# A nanobody against thiamine phosphate synthase

The nanobody covers a surface of thiamine phosphate synthase, from an unclassified Vulcanisaeta, that is made largely of loops. A nonpolar patch near the start of the chain lies beside an acidic loop and the end of a helix. All structures and binding effects described here are computed, and none has been measured.

Target sequence: MKLPKGIYGITDTSYTVKNHVDAARAFLEGGVRIVQYRRKEGSIRVMLEEARAIRRLCNEYGAVFIVDDRVDIAILSDADGVHVGLDDAPVDEIKRRFSGLVIGASASTVGEAVQGESWC

Starting nanobody: QVQLVESGGGSVQAGGSLRLSCAASGKLDDVNVLGWFRQAPGKEREGVAALRRLTGSTYYADSVKGRFTVSLDNAKNTVYLQMNSLKPEDTALYYCAASALNFQGRNGAERVDYWGQGTQVTVSA

Here is the predicted structure of the unmutated complex.
Amino acid sequence: MKLPKGIYGITDTSYTVKNHVDAARAFLEGGVRIVQYRRKEGSIRVMLEEARAIRRLCNEYGAVFIVDDRVDIAILSDADGVHVGLDDAPVDEIKRRFSGLVIGASASTVGEAVQGESWC
Amino acid sequence: QVQLVESGGGSVQAGGSLRLSCAASGKLDDVNVLGWFRQAPGKEREGVAALRRLTGSTYYADSVKGRFTVSLDNAKNTVYLQMNSLKPEDTALYYCAASALNFQGRNGAERVDYWGQGTQVTVSA
């Protein structure tokens, strides 16, 4: 599995993000080529609309599109992959059942955070 | 590894149809997207059509939308490109492509993990 090298942009890293699509556009205009849609709250309808818009932007810029946490949103928006926490998701089971996704996992605790991220 | 073997290329008069096939074999665990690129003489290789294996979602270059159809036979691991209403501008070497990542959009060829050998399509006026 090969991801482009470089810095990736996450659309919801704090309370300052009001428009996830605009955040993704700003990342892409700035040269970011891996974009992660991260939204902690909202209806599935809103999340799908945002994710699908970001999918389209990523196509325009030739960028990789990742969805945080929500496997359902990742599938329904044709994301390249999903990013999950090691404590929250059975990565092996997700990979077996959704073999069309690249899966990244990272530690969710301070001790686990120093181990970094892995992608499969 | 993954092997991609194309077939179905040939010569046809403008307005005609051809169907390309690409049989995929080997370790397909990380093949999430299958599709087609083409390269005309003196031009860069360009994306033509793509299909995501999990969802069946498809993408087409604007120049072929409405005329070309990409499809997949999961049982045979074979991706097809049905090309209708062919034009001389469609003349090119057509390549099957497979990847873990989407290769639609700008610079898509850089995300392709495996290429076929290519099959020639020639459309005469």
């Amino acid at each position: 599995m090969k991801l482009p090298k470089g810095i990736y942009g996450i659309t919801d890293t704090s309370y300052t993000v009001k428009n996830h699509v605009d955040a993704a556009r700003a990342f892409l205009e700035g040269g970011v080529r891996i974009v992660q849609y991260r939204r902690k709250e909202g209806s599935i309808r809103v999340m799908l609309e945002e994710a699908r818009a970001i999918r389209r932007l990523c196509n325009e810029y030739g960028a990789v599109f990742i969805v945080d946490d929500r496997v359902d949103i990742a599938i329904l928006s044709d994301a390249d992959g999903v990013h999950v926490g090691l404590d929250d998701a059975p990565v092996d089971e997700i990979k077996r059942r959704f073999s069309g996704l690249v899966i990244g996992a990272s530690a969710s605790t301070v001790g686990e955070a120093v181990q970094g991220e892995s992608w499969c | 590894q993954v092997q991609l073997v194309e077939s179905g290329g040939g010569s046809v008069q403008a307005g005609g149809s051809l169907r390309l096939s690409c049989a995929a074999s080997g370790k397909l665990d990380d093949v999430n997207v299958l599709g087609w690129f083409r390269q005309a003489p003196g031009k860069e290789r360009e994306g033509v059509a793509a299909l995501r294996r999990l969802t069946g979602s498809t993408y087409y270059a604007d120049s072929v939308k409405g005329r070309f159809t990409v499809s997949l036979d999961n049982a045979k691991n074979t991706v097809y490109l049905q090309m209708n209403s062919l034009k001389p501008e469609d003349t090119a070497l057509y390549y099957c492509a497979a990847s873990a990542l989407n290769f639609q959009g700008r610079n898509g060829a850089e995300r392709v993990d495996y290429w076929g050998q290519g099959t020639q399509v020639t459309v005469s006026a």

Residues are numbered sequentially along each chain, without an antibody numbering scheme. Every swap is in the nanobody, and each trial builds on the best design so far.

## The CDR3 and CDR2 loops

The first trial puts tyrosine in place of Ala100, which grazes the target's Val102, and lysine in place of Arg106, which hydrogen-bonds to the target's Glu60 backbone and rests on Tyr61. The binder is predicted to be looser than the starting design. Tyr100 reaches the target's Lys2, but Lys106 only brushes the helix end. Lysine keeps the charge without arginine's flat, hydrogen-bonding tip, which may explain part of the loss.

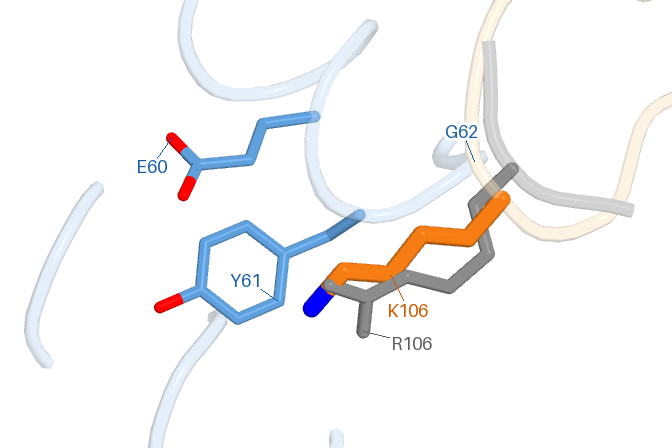
Lysine in place of Arg106 near the target's Glu60, Tyr61 and Gly62, with the old side chain gray, the new one orange and target residues blue. Throughout, dashed lines are the polar contacts of just the one model drawn; the description keeps to bonds found in a majority of the models.

Next come valine in place of Leu54, which lies against the target's Ile75, Phe98 and Gly100, and serine in place of Asp113, which has no lasting contact. The prediction shows no real departure from the starting design, which is retained. Val54 touches the target's Ser99 instead, so leucine's nonpolar contacts seem dispensable.

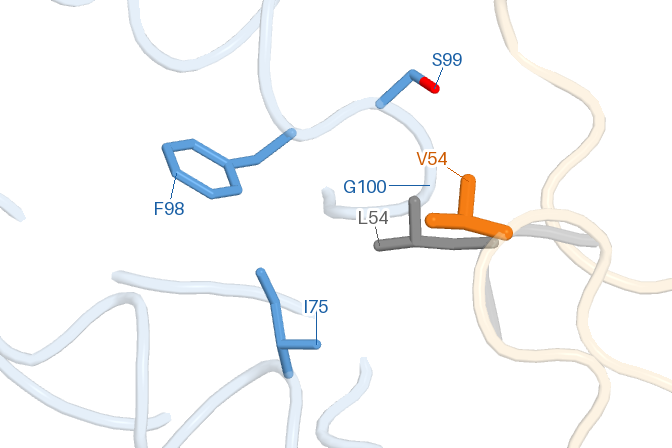
Valine in place of Leu54 beside the target's Ile75, Phe98, Ser99 and Gly100.

The third trial has asparagine in place of Arg52 and valine in place of Leu101. Arg52 lies along the target's Asp78 and hydrogen-bonds to the backbone of Ala79 and Gly100, while Leu101 sits on the target's Leu3, Val64 and Asp80. The pair greatly weakens predicted binding. No reliable bound arrangement emerges, perhaps because both shorter side chains fall short of their partners.

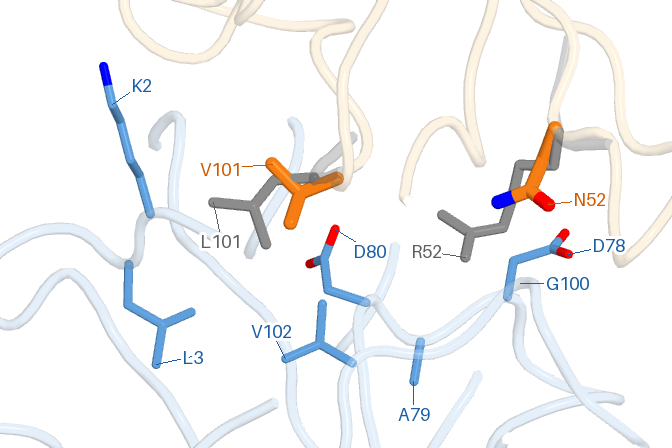
Valine in place of Leu101 and asparagine in place of Arg52, laid onto the earlier pose, near the target's Leu3, Asp78 and Asp80.

Another trial tries phenylalanine in place of Ala100, at the edge of the target's Val102, and tyrosine in place of Asp113, which stays clear of the target. The modelled binder is likely looser than the best design so far. Its placement is uncertain, so contacts cannot explain the result.

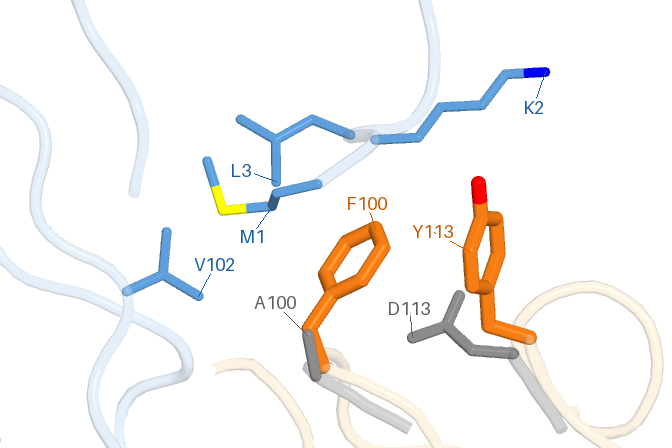
Phenylalanine in place of Ala100 and tyrosine in place of Asp113, with the target's Met1, Lys2, Leu3 and Val102.

## Around the target's Asp80

Asn102 rests against the target's Asp80 and hydrogen-bonds to it through both backbone and side chain, while Gly105 skims the target's Asn59. With serine in place of Asn102 and glutamine in place of Gly105, computed affinity declines. Ser102 keeps the hydrogen bonds but loses the packing, and Gln105 finds no partner. The binder's Arg52 also trades its backbone bonds for a salt bridge to Asp80. Lost packing or a less flexible loop could be responsible.

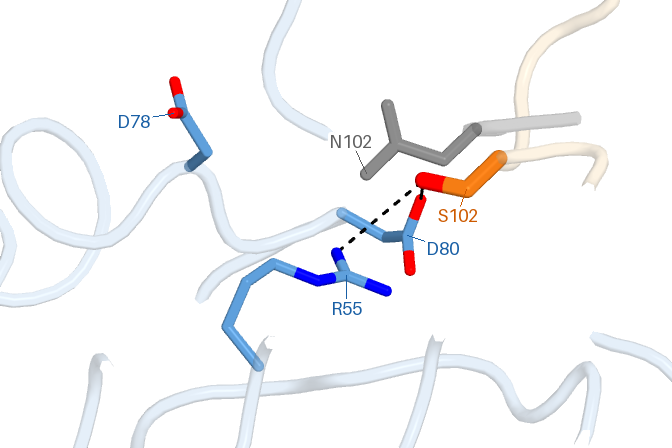
Serine in place of Asn102 near the target's Arg55, Asp78 and Asp80.

The sixth trial puts phenylalanine in place of both Leu101, on the target's Leu3, Val64 and Asp80, and Gln104, which just reaches the target's Asn59. This improves predicted binding, and both swaps are carried forward. Phe101 keeps leucine's partners and adds the target's Met1, Pro4 and Val102, whereas Phe104 makes only glancing contact. A broad ring filling the nonpolar patch is the likeliest reason, though neither swap is tested alone.

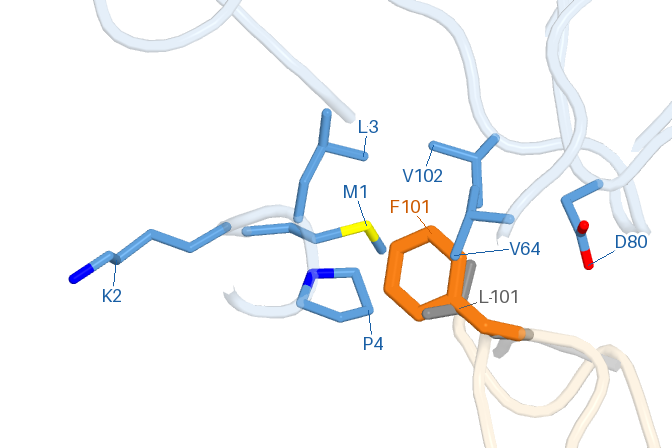
Phenylalanine in place of Leu101 among the target's Met1, Leu3, Pro4, Val64, Asp80 and Val102.

Asn102 now hydrogen-bonds to the target's Asn59 and, through its backbone, to Asp80. Arg111 lies on the target's Pro4 and Gly62, bonding to the latter's backbone. With valine in place of Asn102 and histidine in place of Arg111, the binder is expected to be looser than the best design so far. Val102 meets the target's Arg55 but cannot bond to Asn59, and His111 keeps the Gly62 bond without the packing. Either loss could matter.

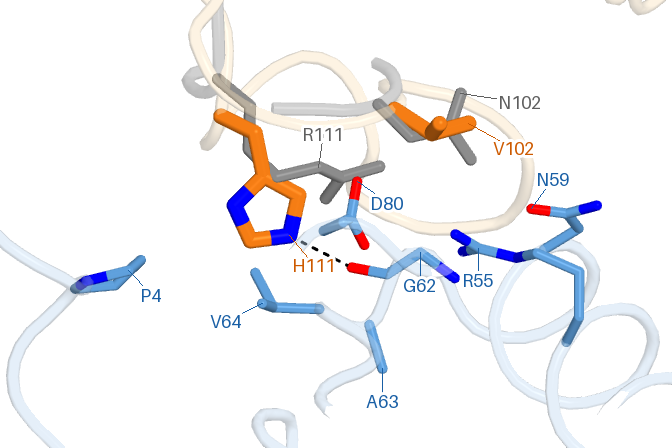
Histidine in place of Arg111 and valine in place of Asn102, near the target's Pro4, Arg55, Asn59, Gly62 and Asp80.

The following trial puts histidine in place of Arg52, now salt-bridged to the target's Asp80, and glutamate in place of Arg106, which rests on the target's Tyr61 near Arg33. Predicted affinity falls steeply, and no dependable pose is found. Glutamate might be expected to suit Arg33, but any benefit may be swamped by losing arginine at the acidic loop.

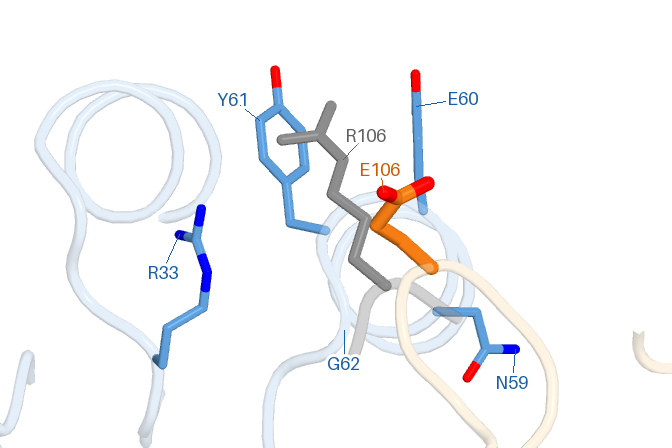
Glutamate in place of Arg106 near the target's Arg33, Glu60 and Tyr61.

Then come glutamate in place of Asp29, which grazes the target's Lys95, and serine in place of Phe101, which covers the nonpolar patch. The swaps sharply weaken modelled binding and leave the pose unresolved. The first is conservative and peripheral, so the likelier cause is a small polar side chain leaving the patch uncovered.

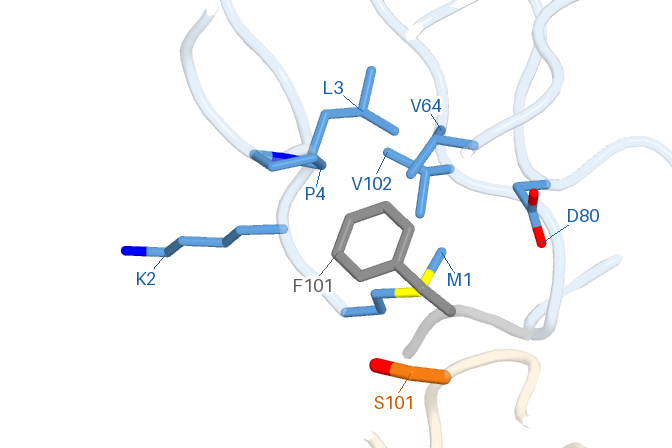
Serine in place of Phe101 beside the target's Met1, Leu3, Pro4, Val64 and Val102.

## The far end of CDR3, and CDR2

The tenth trial puts leucine in place of both Asn107, which has no steady partner, and Arg111, on the target's Pro4 and Gly62. The binder is predicted to be tighter than the best design so far, and both swaps are kept. Leu107 leans on the target's Arg33 and forms a backbone-to-backbone hydrogen bond with Tyr61. Leu111 gives up the Gly62 bond and settles on the target's Pro4 and Val64, plausibly extending the nonpolar cover beside the binder's Phe101.

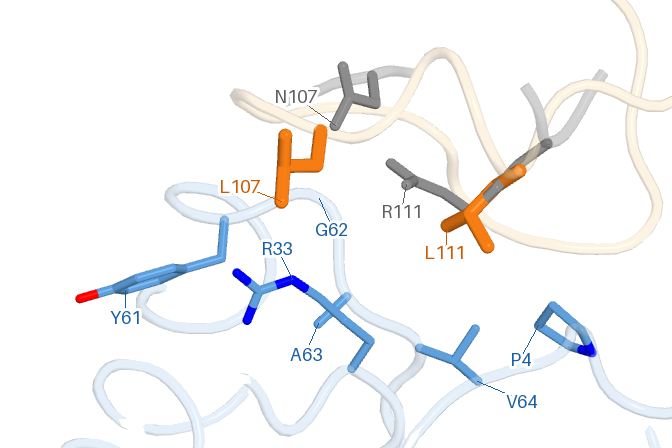
Leucine in place of Arg111 and Asn107, near the target's Pro4, Arg33, Tyr61 and Val64.

Arg52 now forms a salt bridge with the target's Asp78 and bonds to the backbone of Asp78, Ala79 and Gly100. The binder's Tyr59 hydrogen-bonds to Asp78 and touches the target's Asn59. Lysine in place of Arg52 and threonine in place of Tyr59 bring a decline in computed affinity. Lys52 loses the salt bridge and the Gly100 bond, and Thr59 no longer reaches Asp78. Both swaps probably loosen the hold on the acidic loop.

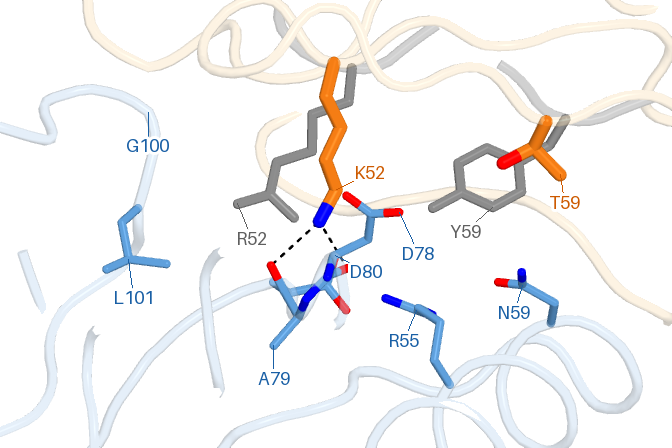
Lysine in place of Arg52 and threonine in place of Tyr59, near the target's Asn59, Asp78, Ala79 and Gly100.

Next are methionine in place of Leu34, which has no steady target contact, and serine in place of Leu54, on the target's Phe98 and Gly100. They improve predicted binding, and both are carried forward. Met34 stays off the target and Ser54 hardly touches it. The binder's Arg52 regains its bridge to Asp80, but its Thr55 and Ser57 lose their bonds to Asp78. The contacts do not clearly explain the gain.

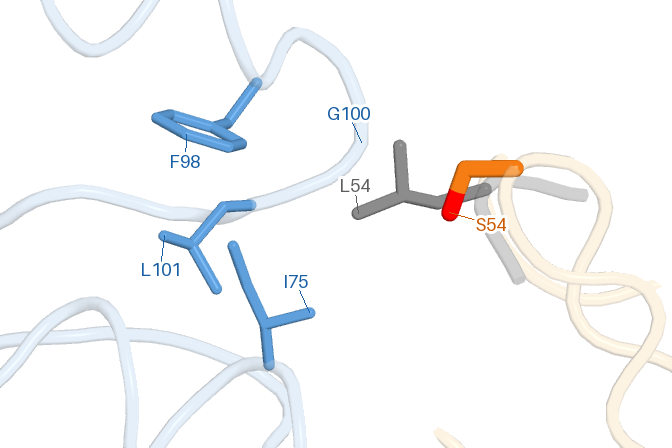
Serine in place of Leu54 near the target's Ile75, Phe98 and Gly100.

## The nonpolar patch and its charged neighbours

The thirteenth trial has valine in place of both Ala100, now against the target's Met1, and Phe101, on the target's Leu3, Pro4, Val64 and Asp80. The binder is expected to be far looser than the best design so far. Val100 leaves Met1, Val101 misses Leu3 and Pro4, and backbone bonds from CDR3 to the target's Asn59 and Glu60 disappear. Position 101 appears to need size as well as nonpolar character.

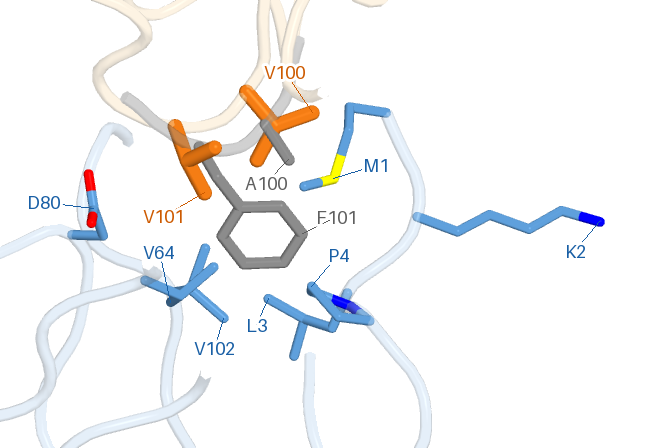
Valine in place of Phe101 and Ala100, near the target's Met1, Leu3, Pro4, Val64 and Asp80.

Leu107 contacts the target's Arg33 and the Tyr61 backbone, and Leu111 covers the target's Pro4, Ala63 and Val64. With tyrosine in place of Leu107 and isoleucine in place of Leu111, predicted affinity is essentially unchanged, and the leucines stay. Tyr107 adds packing against Tyr61, Ile111 keeps only Pro4, and the binder's Glu110 loses its salt bridge to Arg33. Gains and losses may cancel.

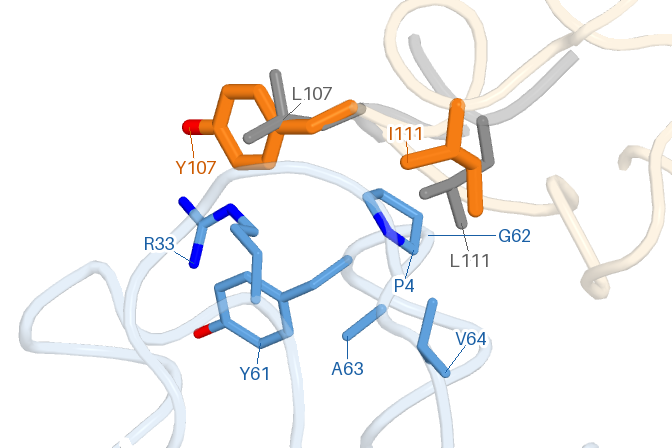
Isoleucine in place of Leu111 and tyrosine in place of Leu107, near the target's Pro4, Arg33, Tyr61 and Val64.

Arg52 bridges to the target's Asp78 and Asp80, and Glu110 pairs with the target's Arg33. Lysine in place of Arg52 and serine in place of Glu110 greatly weaken computed binding. Lys52 holds only Asp78, and Ser110 merely brushes the target's Gly62. Losing ion pairs on both sides of the site probably accounts for the drop.

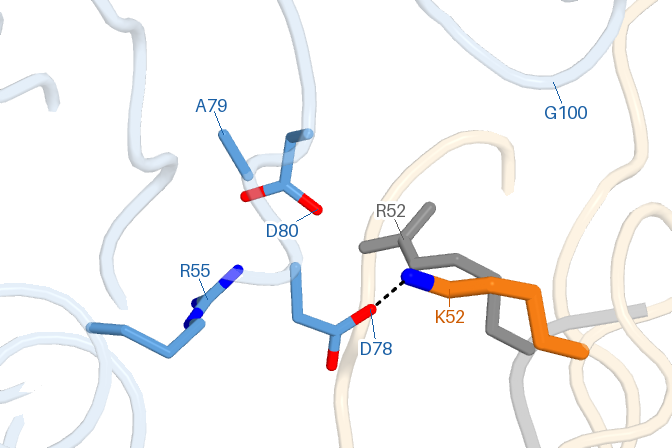
Lysine in place of Arg52 near the target's Arg55, Asp78 and Asp80.

## The whole interface

The best design overall comes from the twelfth trial and carries Met34, Ser54, Phe101, Phe104, Leu107 and Leu111. It is predicted to bind far better than the start, with a confidently modelled interface.

Final nanobody: QVQLVESGGGSVQAGGSLRLSCAASGKLDDVNVMGWFRQAPGKEREGVAALRRSTGSTYYADSVKGRFTVSLDNAKNTVYLQMNSLKPEDTALYYCAASAFNFFGRLGAELVDYWGQGTQVTVSA

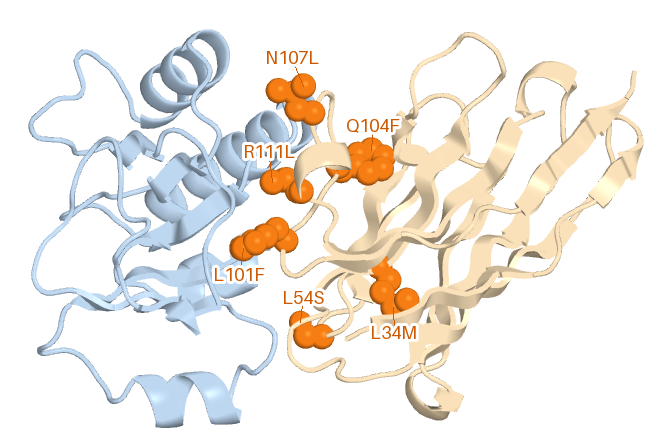
The final complex, with the target pale blue, the binder pale orange and side chains that differ from the start as orange spheres.

Because swaps always come in pairs, lessons about single positions are inferences. The predictions favor a large aromatic side chain at binder position 101, over the target's Leu3, Pro4 and Val64, with leucine at 111 alongside. They favor arginine at 52 facing the target's Asp78 and Asp80, supported by the binder's Tyr59 and Asn102. Near the target's Arg33 and helix end, they favor leucine or tyrosine at 107, glutamate at 110, and keeping Gly105 and Arg106, whose backbones bond to the target's Asn59 and Glu60.

Position 54 tolerates smaller side chains. The predictions argue against shrinking position 101, enlarging Ala100 or replacing Arg52, even with lysine.